Antibody Fv design against a Microbacterium LGFP repeat-containing protein

A tryptophan on a strand was the landmark of the site on this target, an LGFP repeat-containing protein from Microbacterium. Every structure and outcome described here was predicted computationally, and none was tested experimentally.

Target sequence: QYPTGPVVCGKLQDGCYQNFQGGAISWTESTGAWETHGVIRTYWRAQDFERGEMGYPTGAVKQMSDAAEQSFQGGTARWDAQTDSVSLIR

Starting Fv: VH: QVQLQQSGAELSKPGASVKMSCKASGYDFTGNFMHWIKQRPGQGLEWIGYILPQFDYAEYNQNFKDKATLTADKSSSTAYMELSSLTSEDSAVYYCARNVQITGYWGQGTTLTVSS VL: DIQLTQSPSSLAVSAGDNVTMSCKSSQSLEGFFFGKDGLAWYQQKPGQSPKLLIYWASNRYSGVPDRFTGSGSGTDFTLTISRVQVEDLAIYYCHQSDDLRTFGGGTKLEIK

The two are predicted to dock like this:
């Protein structure tokens, strides 16, 4: 994917991010770099990204037939296709 | 069962503001997006924005950023939309819709008439 | 913004005909919903709220007759109505559920 902005640092936990056409990559020394996009990134944005209870992403999306999950410092975000909803599992 | 009950018809003057409501029942109001949609007479559907009540977080269609304000009251399971600086272009039916299986549940609509 | 272009804007058919209508998206609708195309079809009969017919491009919503079929992926989507009935008189809208939701302009179906 093509970057749409510069690397921005100075975030909580000395984090950095960079926006791309389809999402963003967020990094801290402890979590490593992980991409977020789609409805899970929308949910993360709605709770103020890393400033909220979720913290930073800690893994890649695990896609299943009717669900997707992505781990964050504060829990796992789960999208359920049957209900078209996202929740945080702790 | 899921129900979305919208407030009654509104008659307003240009330049005023109006606030309409959408009361939800039969599901977890707090954890679900509530969308608002505009339909002018004889015209198509236009998405205004959504609110996720869990976080008091709203996002808007660019065309409505200076027109609509979305809020929610978790204790009463009621979503609200305020429209400001009304003009005749705001005369429309406004729907709320819950995001289940891509907005499968819609309110009955609130008709707003803006006339001088 | 994702633009949805529906065609035709209107059509008139006899009861019993099969009809096909198109929805084209300015951007792919893959990926936002992790393996689902965020494309839906709605029916709006005169004086009524829109009703969901098809979600995730091809899934029929509960209670929708099997003569309504959604198909397509990515940018090109189709709603087919087999053996059209008089009660199918409506405007049909496609809708995408990306970050910014949008509706197509609609296809008006009339029964001769």
């Amino acid at each position: 994917q093509y970057p749409t902005g510069p690397v921005v640092c100075g975030k909580l936990q000395d984090g950095c991010y960079q926006n791309f056409q389809g999402g963003a990559i967020s990094w801290t020394e402890s979590t490593g770099a992980w991409e977020t996009h789609g409805v899970i990134r929308t949910y993360w944005r709605a709770q103020d990204f890393e400033r909220g209870e979720m913290g930073y992403p800690t893994g890649a999306v695990k896609q299943m037939s009717d669900a997707a999950e992505q781990s964050f410092q504060g829990g796992t975000a789960r999208w359920d296709a049957q209900t078209d909803s996202v929740s945080l599992i702790r | 069962q899921v129900q979305l009950q919208q407030s009654g018809a509104e008659l307003s003057k240009p330049g005023a503001s109006v606030k309409m409501s959408c009361k939800a029942s039969g599901y977890d109001f707090t954890g679900n997006f509530m969308h608002w949609i505009k339909q002018r007479p004889g015209q198509g559907l236009e998405w205004i924005g959504y609110i996720l009540p869990q976080f008091d977080y709203a996002e808007y269609n660019q065309n409505f950023k200076d027109k609509a304000t979305l809020t929610a009251d978790k204790s009463s399971s009621t979503a609200y939309m305020e429209l400001s600086s009304l003009t005749s272009e705001d005369s429309a039916v406004y729907y709320c819709a819950r995001n289940v299986q891509i907005t499968g549940y819609w309110g009955q609509g609130t008709t707003l008439t803006v006339s001088s | 913004d994702i633009q949805l272009t529906q065609s035709p804007s209107s059509l008139a058919v006899s009861a019993g005909d099969n009809v096909t209508m198109s929805c084209k998206s300015s951007q792919s609708l893959e990926g936002f919903f992790f393996g689902k195309d965020g494309l839906a079809w709605y029916q709006q009969k005169p004086g009524q709220s829109p009703k969901l017919l098809i979600y995730w491009a091809s899934n029929r919503y509960s209670g929708v007759p099997d003569r309504f079929t959604g198909s397509g992926s990515g940018t090109d989507f189709t709603l087919t109505i087999s053996r059209v009935q008089v009660e199918d008189l409506a405007i049909y809208y496609c809708h995408q559920s990306d970050d910014l939701r949008t509706f197509g302009g609609g296809t008006k179906l009339e029964i001769k």

Residues were numbered sequentially along each chain, not by an antibody scheme. At the start, that tryptophan, target W79, was surrounded by light-chain F33, F34, K36 and W56. Heavy-chain L52, F55 and Y57 covered a helical stretch from target Y43 to Q47, and heavy-chain E59 formed a salt bridge with target R45. Each variant was made from the baseline, the best design up to that point, and compared with it.

The first variant combined heavy-chain V100Y with light-chain F33L, and the modelled interface improved greatly. In CDR-H3, the valine had only grazed target T83, whereas the tyrosine lay against target V39 and T42, hydrogen-bonded to T42 and made a backbone hydrogen bond to D84. In CDR-L1, the leucine kept target V39 and traded W79 for I40 and V61. The pose also shifted, and light-chain F32 lost its backbone bond with target V39. Neither mutation could be credited alone, and both entered the baseline.

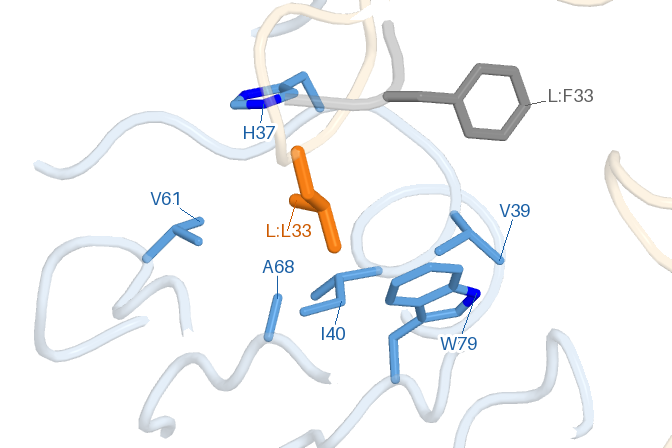
Light-chain F33L near target V39, I40, V61 and W79, with the old binder laid onto the new pose (old side chain gray, new one orange, target residues blue). Dashes in these pictures mark polar contacts in a single prediction; the text counts only contacts that most of the models share.

With heavy-chain Q101Y, computed binding went up. The glutamine had offered only a backbone hydrogen bond to target D84. The tyrosine kept it, touched target V39 and W79, and hydrogen-bonded to the V39 backbone, although light-chain F34 lost target A68 and W79. A ring with a polar tip probably suited this mostly nonpolar patch. The mutation was carried forward.

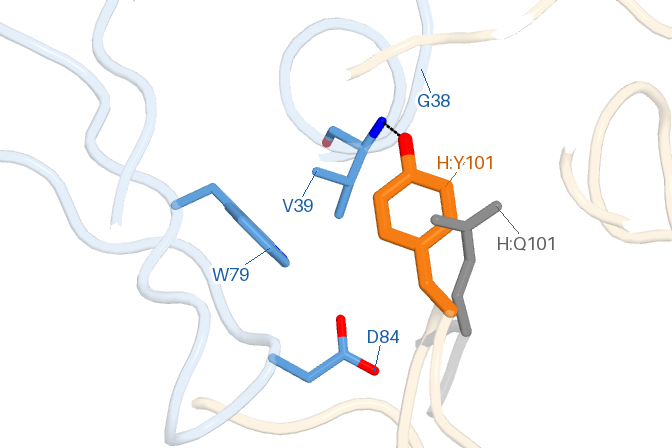
Heavy-chain Q101Y with target G38, V39, W79 and D84.

Heavy-chain F55V, in CDR-H2, made the modelled interface deteriorate sharply. The phenylalanine had spanned target Y43, A46 and Q47, but valine reached only A46, apparently too short to cover the helix. Nearby, heavy-chain Q54 lost its packing against target Y43, and heavy-chain Y57 its hydrogen bond to target R45.

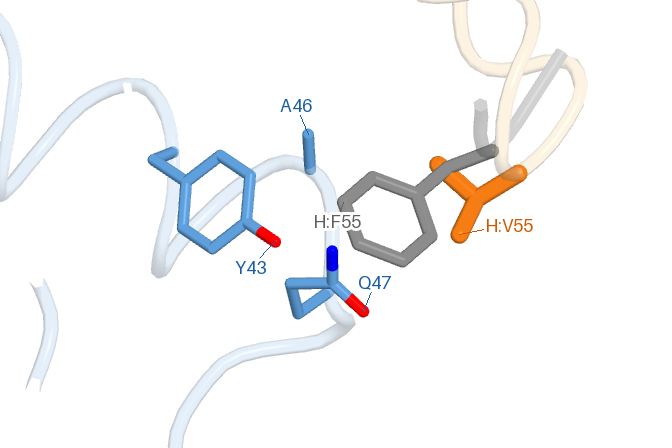
Heavy-chain F55V with target Y43, A46 and Q47.

When heavy-chain F55V was paired with Y57I, computed binding went far down. The original rings had together covered target Y43, R45, A46 and Q47. The variant could not be placed reliably on the target, so there were no new contacts to interpret.

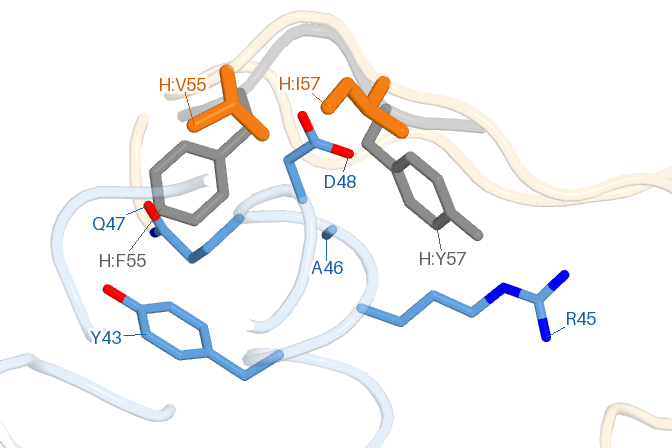
Heavy-chain F55V and Y57I with target Y43, R45, A46 and Q47.

Heavy-chain N99T with Y100L brought a large drop in computed binding. The threonine hydrogen-bonded to the backbone of target D84 instead of T83. The leucine touched target V39, D84 and S85 but gave up the tyrosine's packing and hydrogen bond at T42. That loss was a plausible cause, though the mutations were not separated.

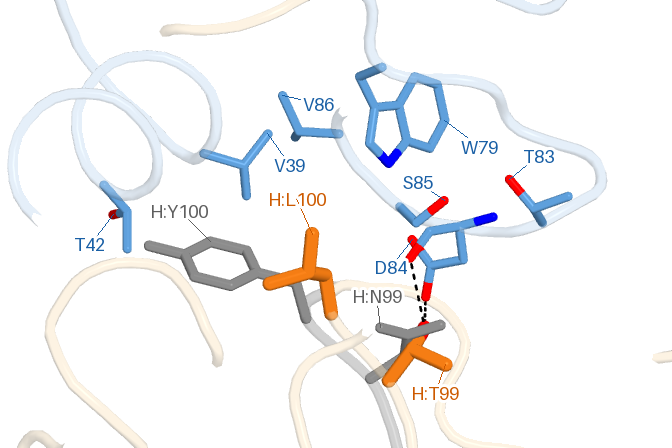
Heavy-chain N99T and Y100L with target V39, T42, T83 and D84.

The modelled interface improved with heavy-chain N99G and light-chain F32L. The glycine lost the asparagine's hydrogen bond to target T83 and hardly reached D84. The leucine kept only target H37, where the phenylalanine had also met G38, V39 and I40. Light-chain F34 gained target A67 and W79, but the contacts did not clearly explain the improvement. Both mutations joined the baseline.

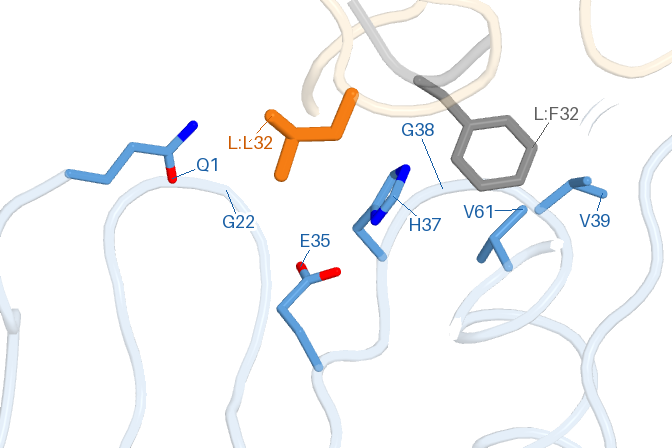
Light-chain F32L with target H37, G38 and V39.

Heavy-chain N32H, in CDR-H1, left computed binding about level. The asparagine had skimmed target T83, D84 and S85, while the histidine rested on T83 and S85 and hydrogen-bonded to the T83 backbone. The closer contact brought no evident benefit, and the mutation was not kept.

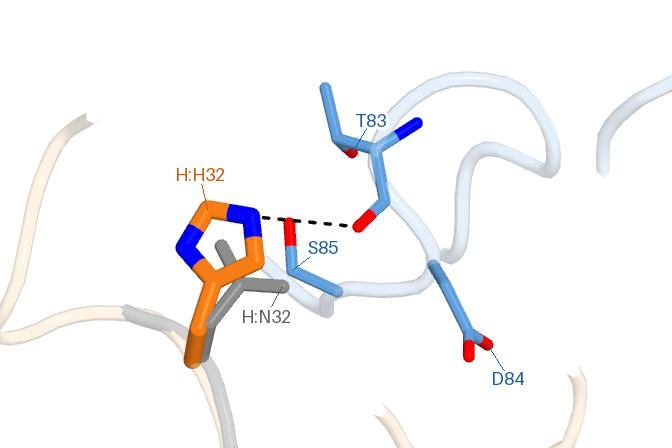
Heavy-chain N32H with target T83, D84 and S85.

After light-chain F34N, the modelled interface was about as good as before. The ring's contacts with target Q63, A67, A68 and W79 gave way to a backbone hydrogen bond to Q63, and light-chain L32 gained one to target H37. Either these bonds compensated or the ring had contributed little. The baseline kept the phenylalanine.

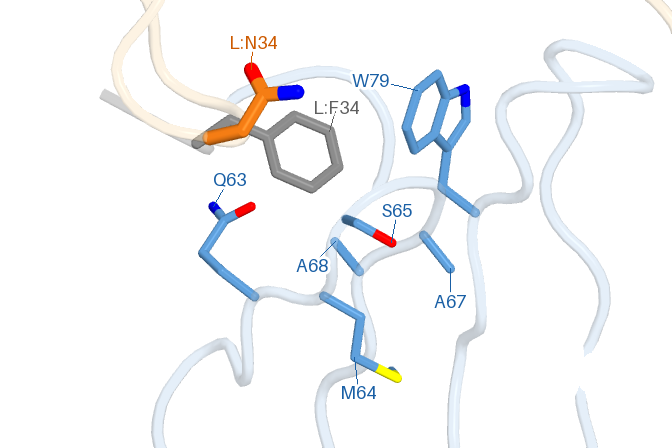
Light-chain F34N with target Q63, A67, A68 and W79.

Heavy-chain F55Y made no appreciable difference to computed binding and was not adopted. The tyrosine preserved the contacts with target Y43, A46 and Q47 and added a hydrogen bond to E53. The ring seemed to be what mattered, perhaps because an exposed hydroxyl bonds just as readily to water.

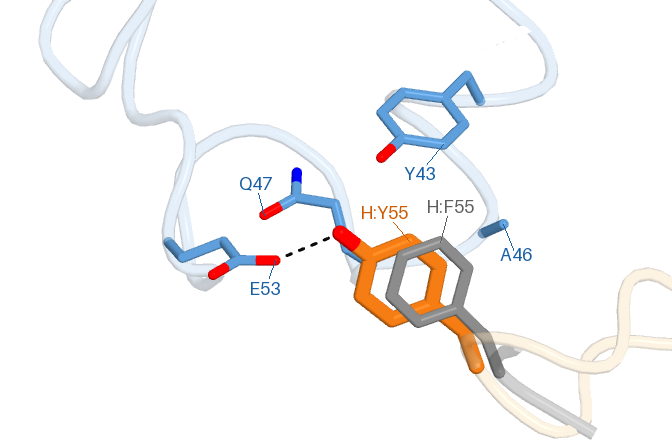
Heavy-chain F55Y with target Y43, A46, Q47 and E53.

With heavy-chain F55N and light-chain F34L, the modelled interface deteriorated. The asparagine replaced the ring's broad contact along the helix with a hydrogen bond to the backbone of target A46. The leucine retained target Q63 and W79 but lost A67 and A68. Since the light-chain ring had already appeared dispensable, the heavy-chain mutation was the likelier cause.

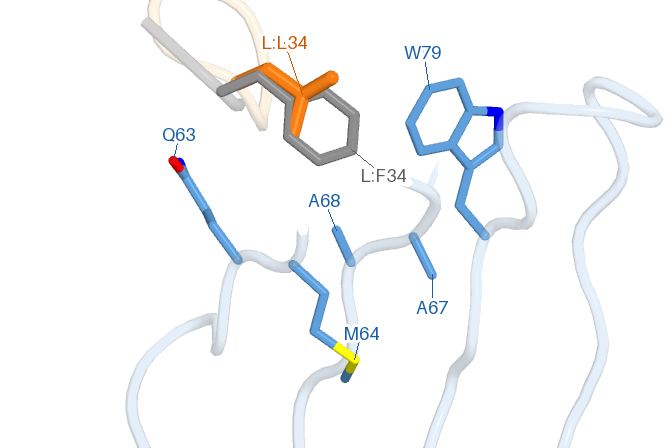
Light-chain F34L with target Q63, A67, A68 and W79.

Light-chain L33I left computed binding essentially unchanged. The leucine's backbone had hydrogen-bonded to target H37, whereas the isoleucine's bonded to Q63 and its side chain met A68 and W79. Light-chain L32 picked up a backbone bond to target H37, suggesting that the loop had comparable alternative arrangements. The baseline stood.

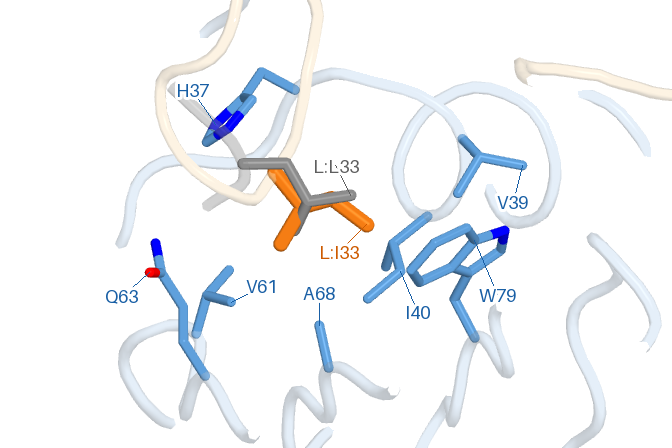
Light-chain L33I with target H37, Q63, A68 and W79.

Combining heavy-chain L52V and Y100A sent computed binding steeply down. The valine touched target A46 where the leucine had touched Y43. The alanine still met target V39 and bonded to D84 through its backbone, but lost G38 and T42. New hydrogen bonds from heavy-chain N32 and R98 to target T83 did not make up the difference, for which either mutation may have been responsible.

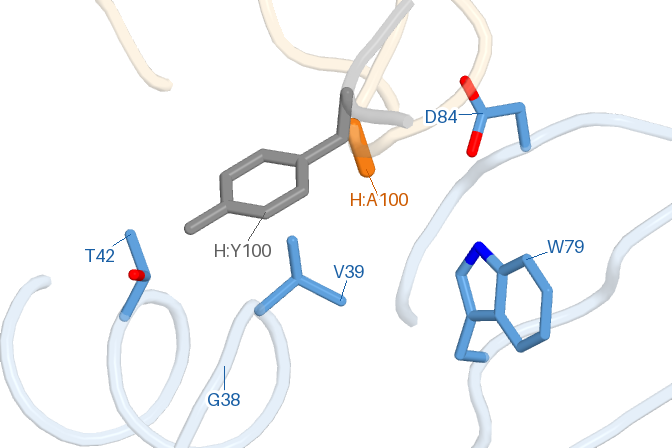
Heavy-chain Y100A with target G38, V39, T42 and D84.

For heavy-chain G31H with light-chain L32N, computed binding held steady, and neither was retained. The histidine, like the glycine, only brushed the target around S85. The asparagine loosened the leucine's contact with target H37, while light-chain F34 moved from target A67 and W79 to H37. Both mutated positions appeared peripheral.

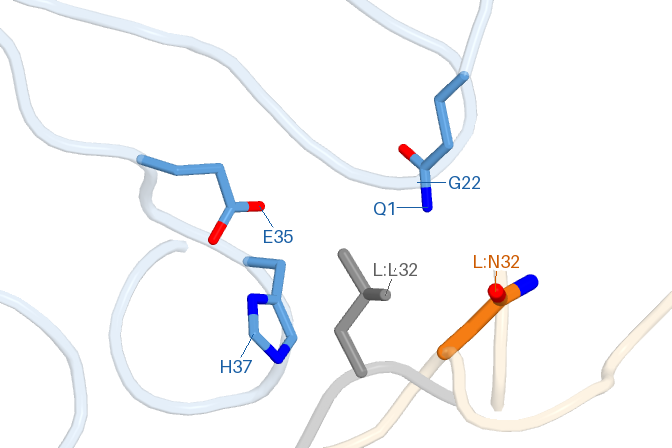
Light-chain L32N with target Q1, G22, E35 and H37.

Under light-chain L32E, the modelled interface neither improved nor deteriorated noticeably. The glutamate scarcely reached target H37, against which the leucine had rested, and its charge could probably remain in solvent. Leucine stayed in the baseline.

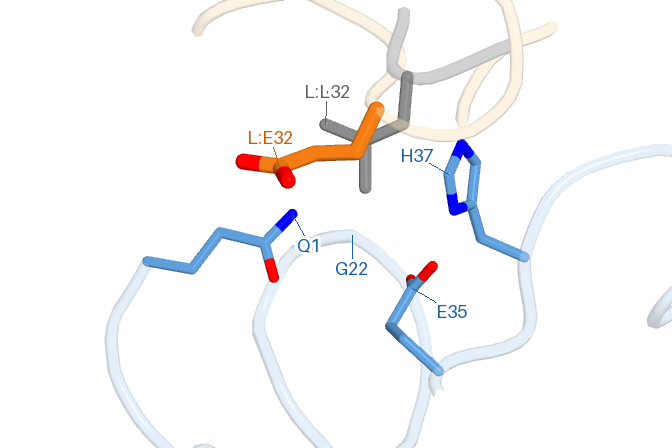
Light-chain L32E with target Q1, G22, E35 and H37.

Heavy-chain Y100W with Y101L caused a large deterioration of the modelled interface. The tryptophan spread across target V39, T42, Y43 and D84 to V86, and the leucine still touched V39 and W79. Both kept their backbone bonds to target D84, but the tyrosines' hydrogen bonds to T42 and the V39 backbone disappeared. Wider nonpolar contact apparently could not replace the fit and hydroxyls of the pair.

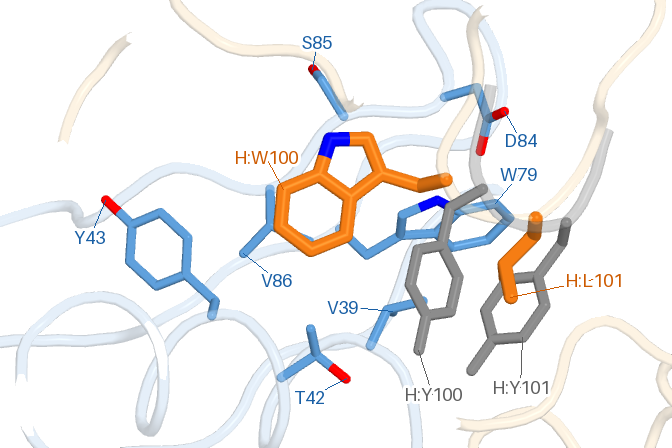
Heavy-chain Y100W and Y101L with target V39, T42, W79 and D84.

Heavy-chain Q54R gave much the same computed binding as the baseline and was set aside. Arginine lay against target Y43 and hydrogen-bonded to it just as glutamine had, and the added charge formed no salt bridge.

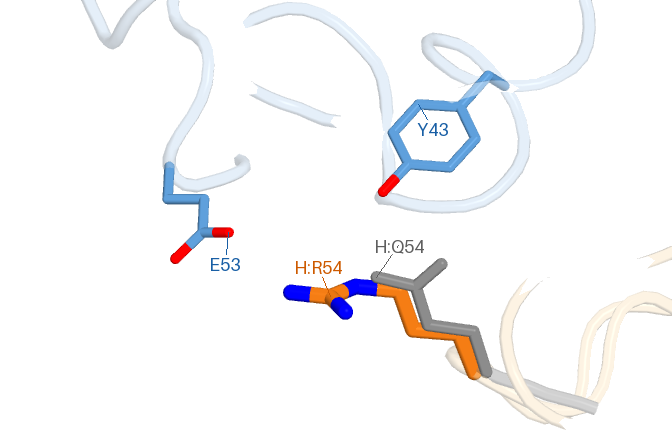
Heavy-chain Q54R with target Y43 and E53.

With heavy-chain Y50R and Y57F, computed binding went down sharply. The tyrosine at position 50 had made only glancing contact with target T42, and the arginine put a positive charge near target R45. The phenylalanine preserved the contacts with target R45 and A46, but heavy-chain Y100 lost its hydrogen bond to target T42. Charge repulsion was a likely cause, although neither mutation was tried alone.

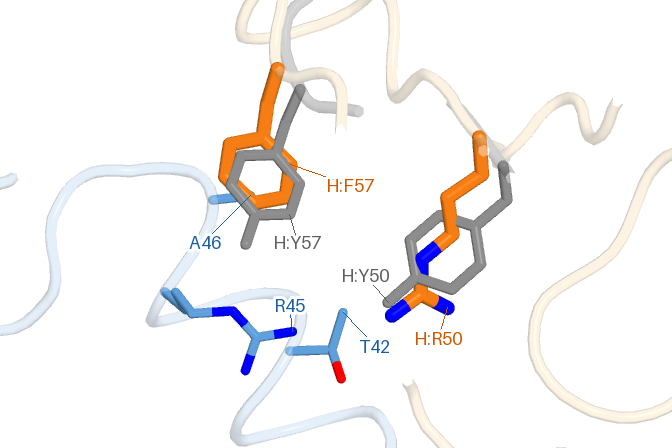
Heavy-chain Y50R and Y57F with target T42, R45 and A46.

The best design carried heavy-chain N99G, V100Y and Q101Y with light-chain F32L and F33L. Its interface was predicted with confidence, and its computed binding was far above that of the starting Fv.

Final Fv: VH: QVQLQQSGAELSKPGASVKMSCKASGYDFTGNFMHWIKQRPGQGLEWIGYILPQFDYAEYNQNFKDKATLTADKSSSTAYMELSSLTSEDSAVYYCARGYYITGYWGQGTTLTVSS VL: DIQLTQSPSSLAVSAGDNVTMSCKSSQSLEGLLFGKDGLAWYQQKPGQSPKLLIYWASNRYSGVPDRFTGSGSGTDFTLTISRVQVEDLAIYYCHQSDDLRTFGGGTKLEIK

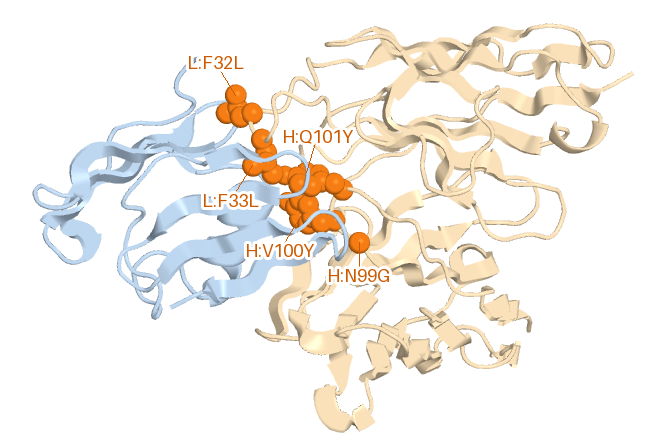
The whole final complex, with the target pale blue, the binder pale orange and side chains that differ from the start as orange spheres.

The predictions favored an interface carried by the heavy chain. In CDR-H3, they preferred tyrosines at positions 100 and 101, whose rings covered target V39, T42 and W79, whose hydroxyls bonded to T42 and the V39 backbone, and whose backbones held D84. In CDR-H2, they favored phenylalanine or tyrosine at position 55 across target Y43, A46 and Q47. Heavy-chain L52, Y57 and E59 completed the cover of that helix, though none was tested alone. Light-chain positions 32 to 34 were more forgiving, with polar side chains tolerated at 32 and 34.

The models argued against small side chains at heavy-chain 55 and, on the evidence of paired mutations, against replacing the CDR-H3 tyrosines or placing a positive charge beside target R45. Extra hydrogen bonds to target T83 or E53 added little, so the predicted priority was to keep the central aromatic residues and their polar contacts in place.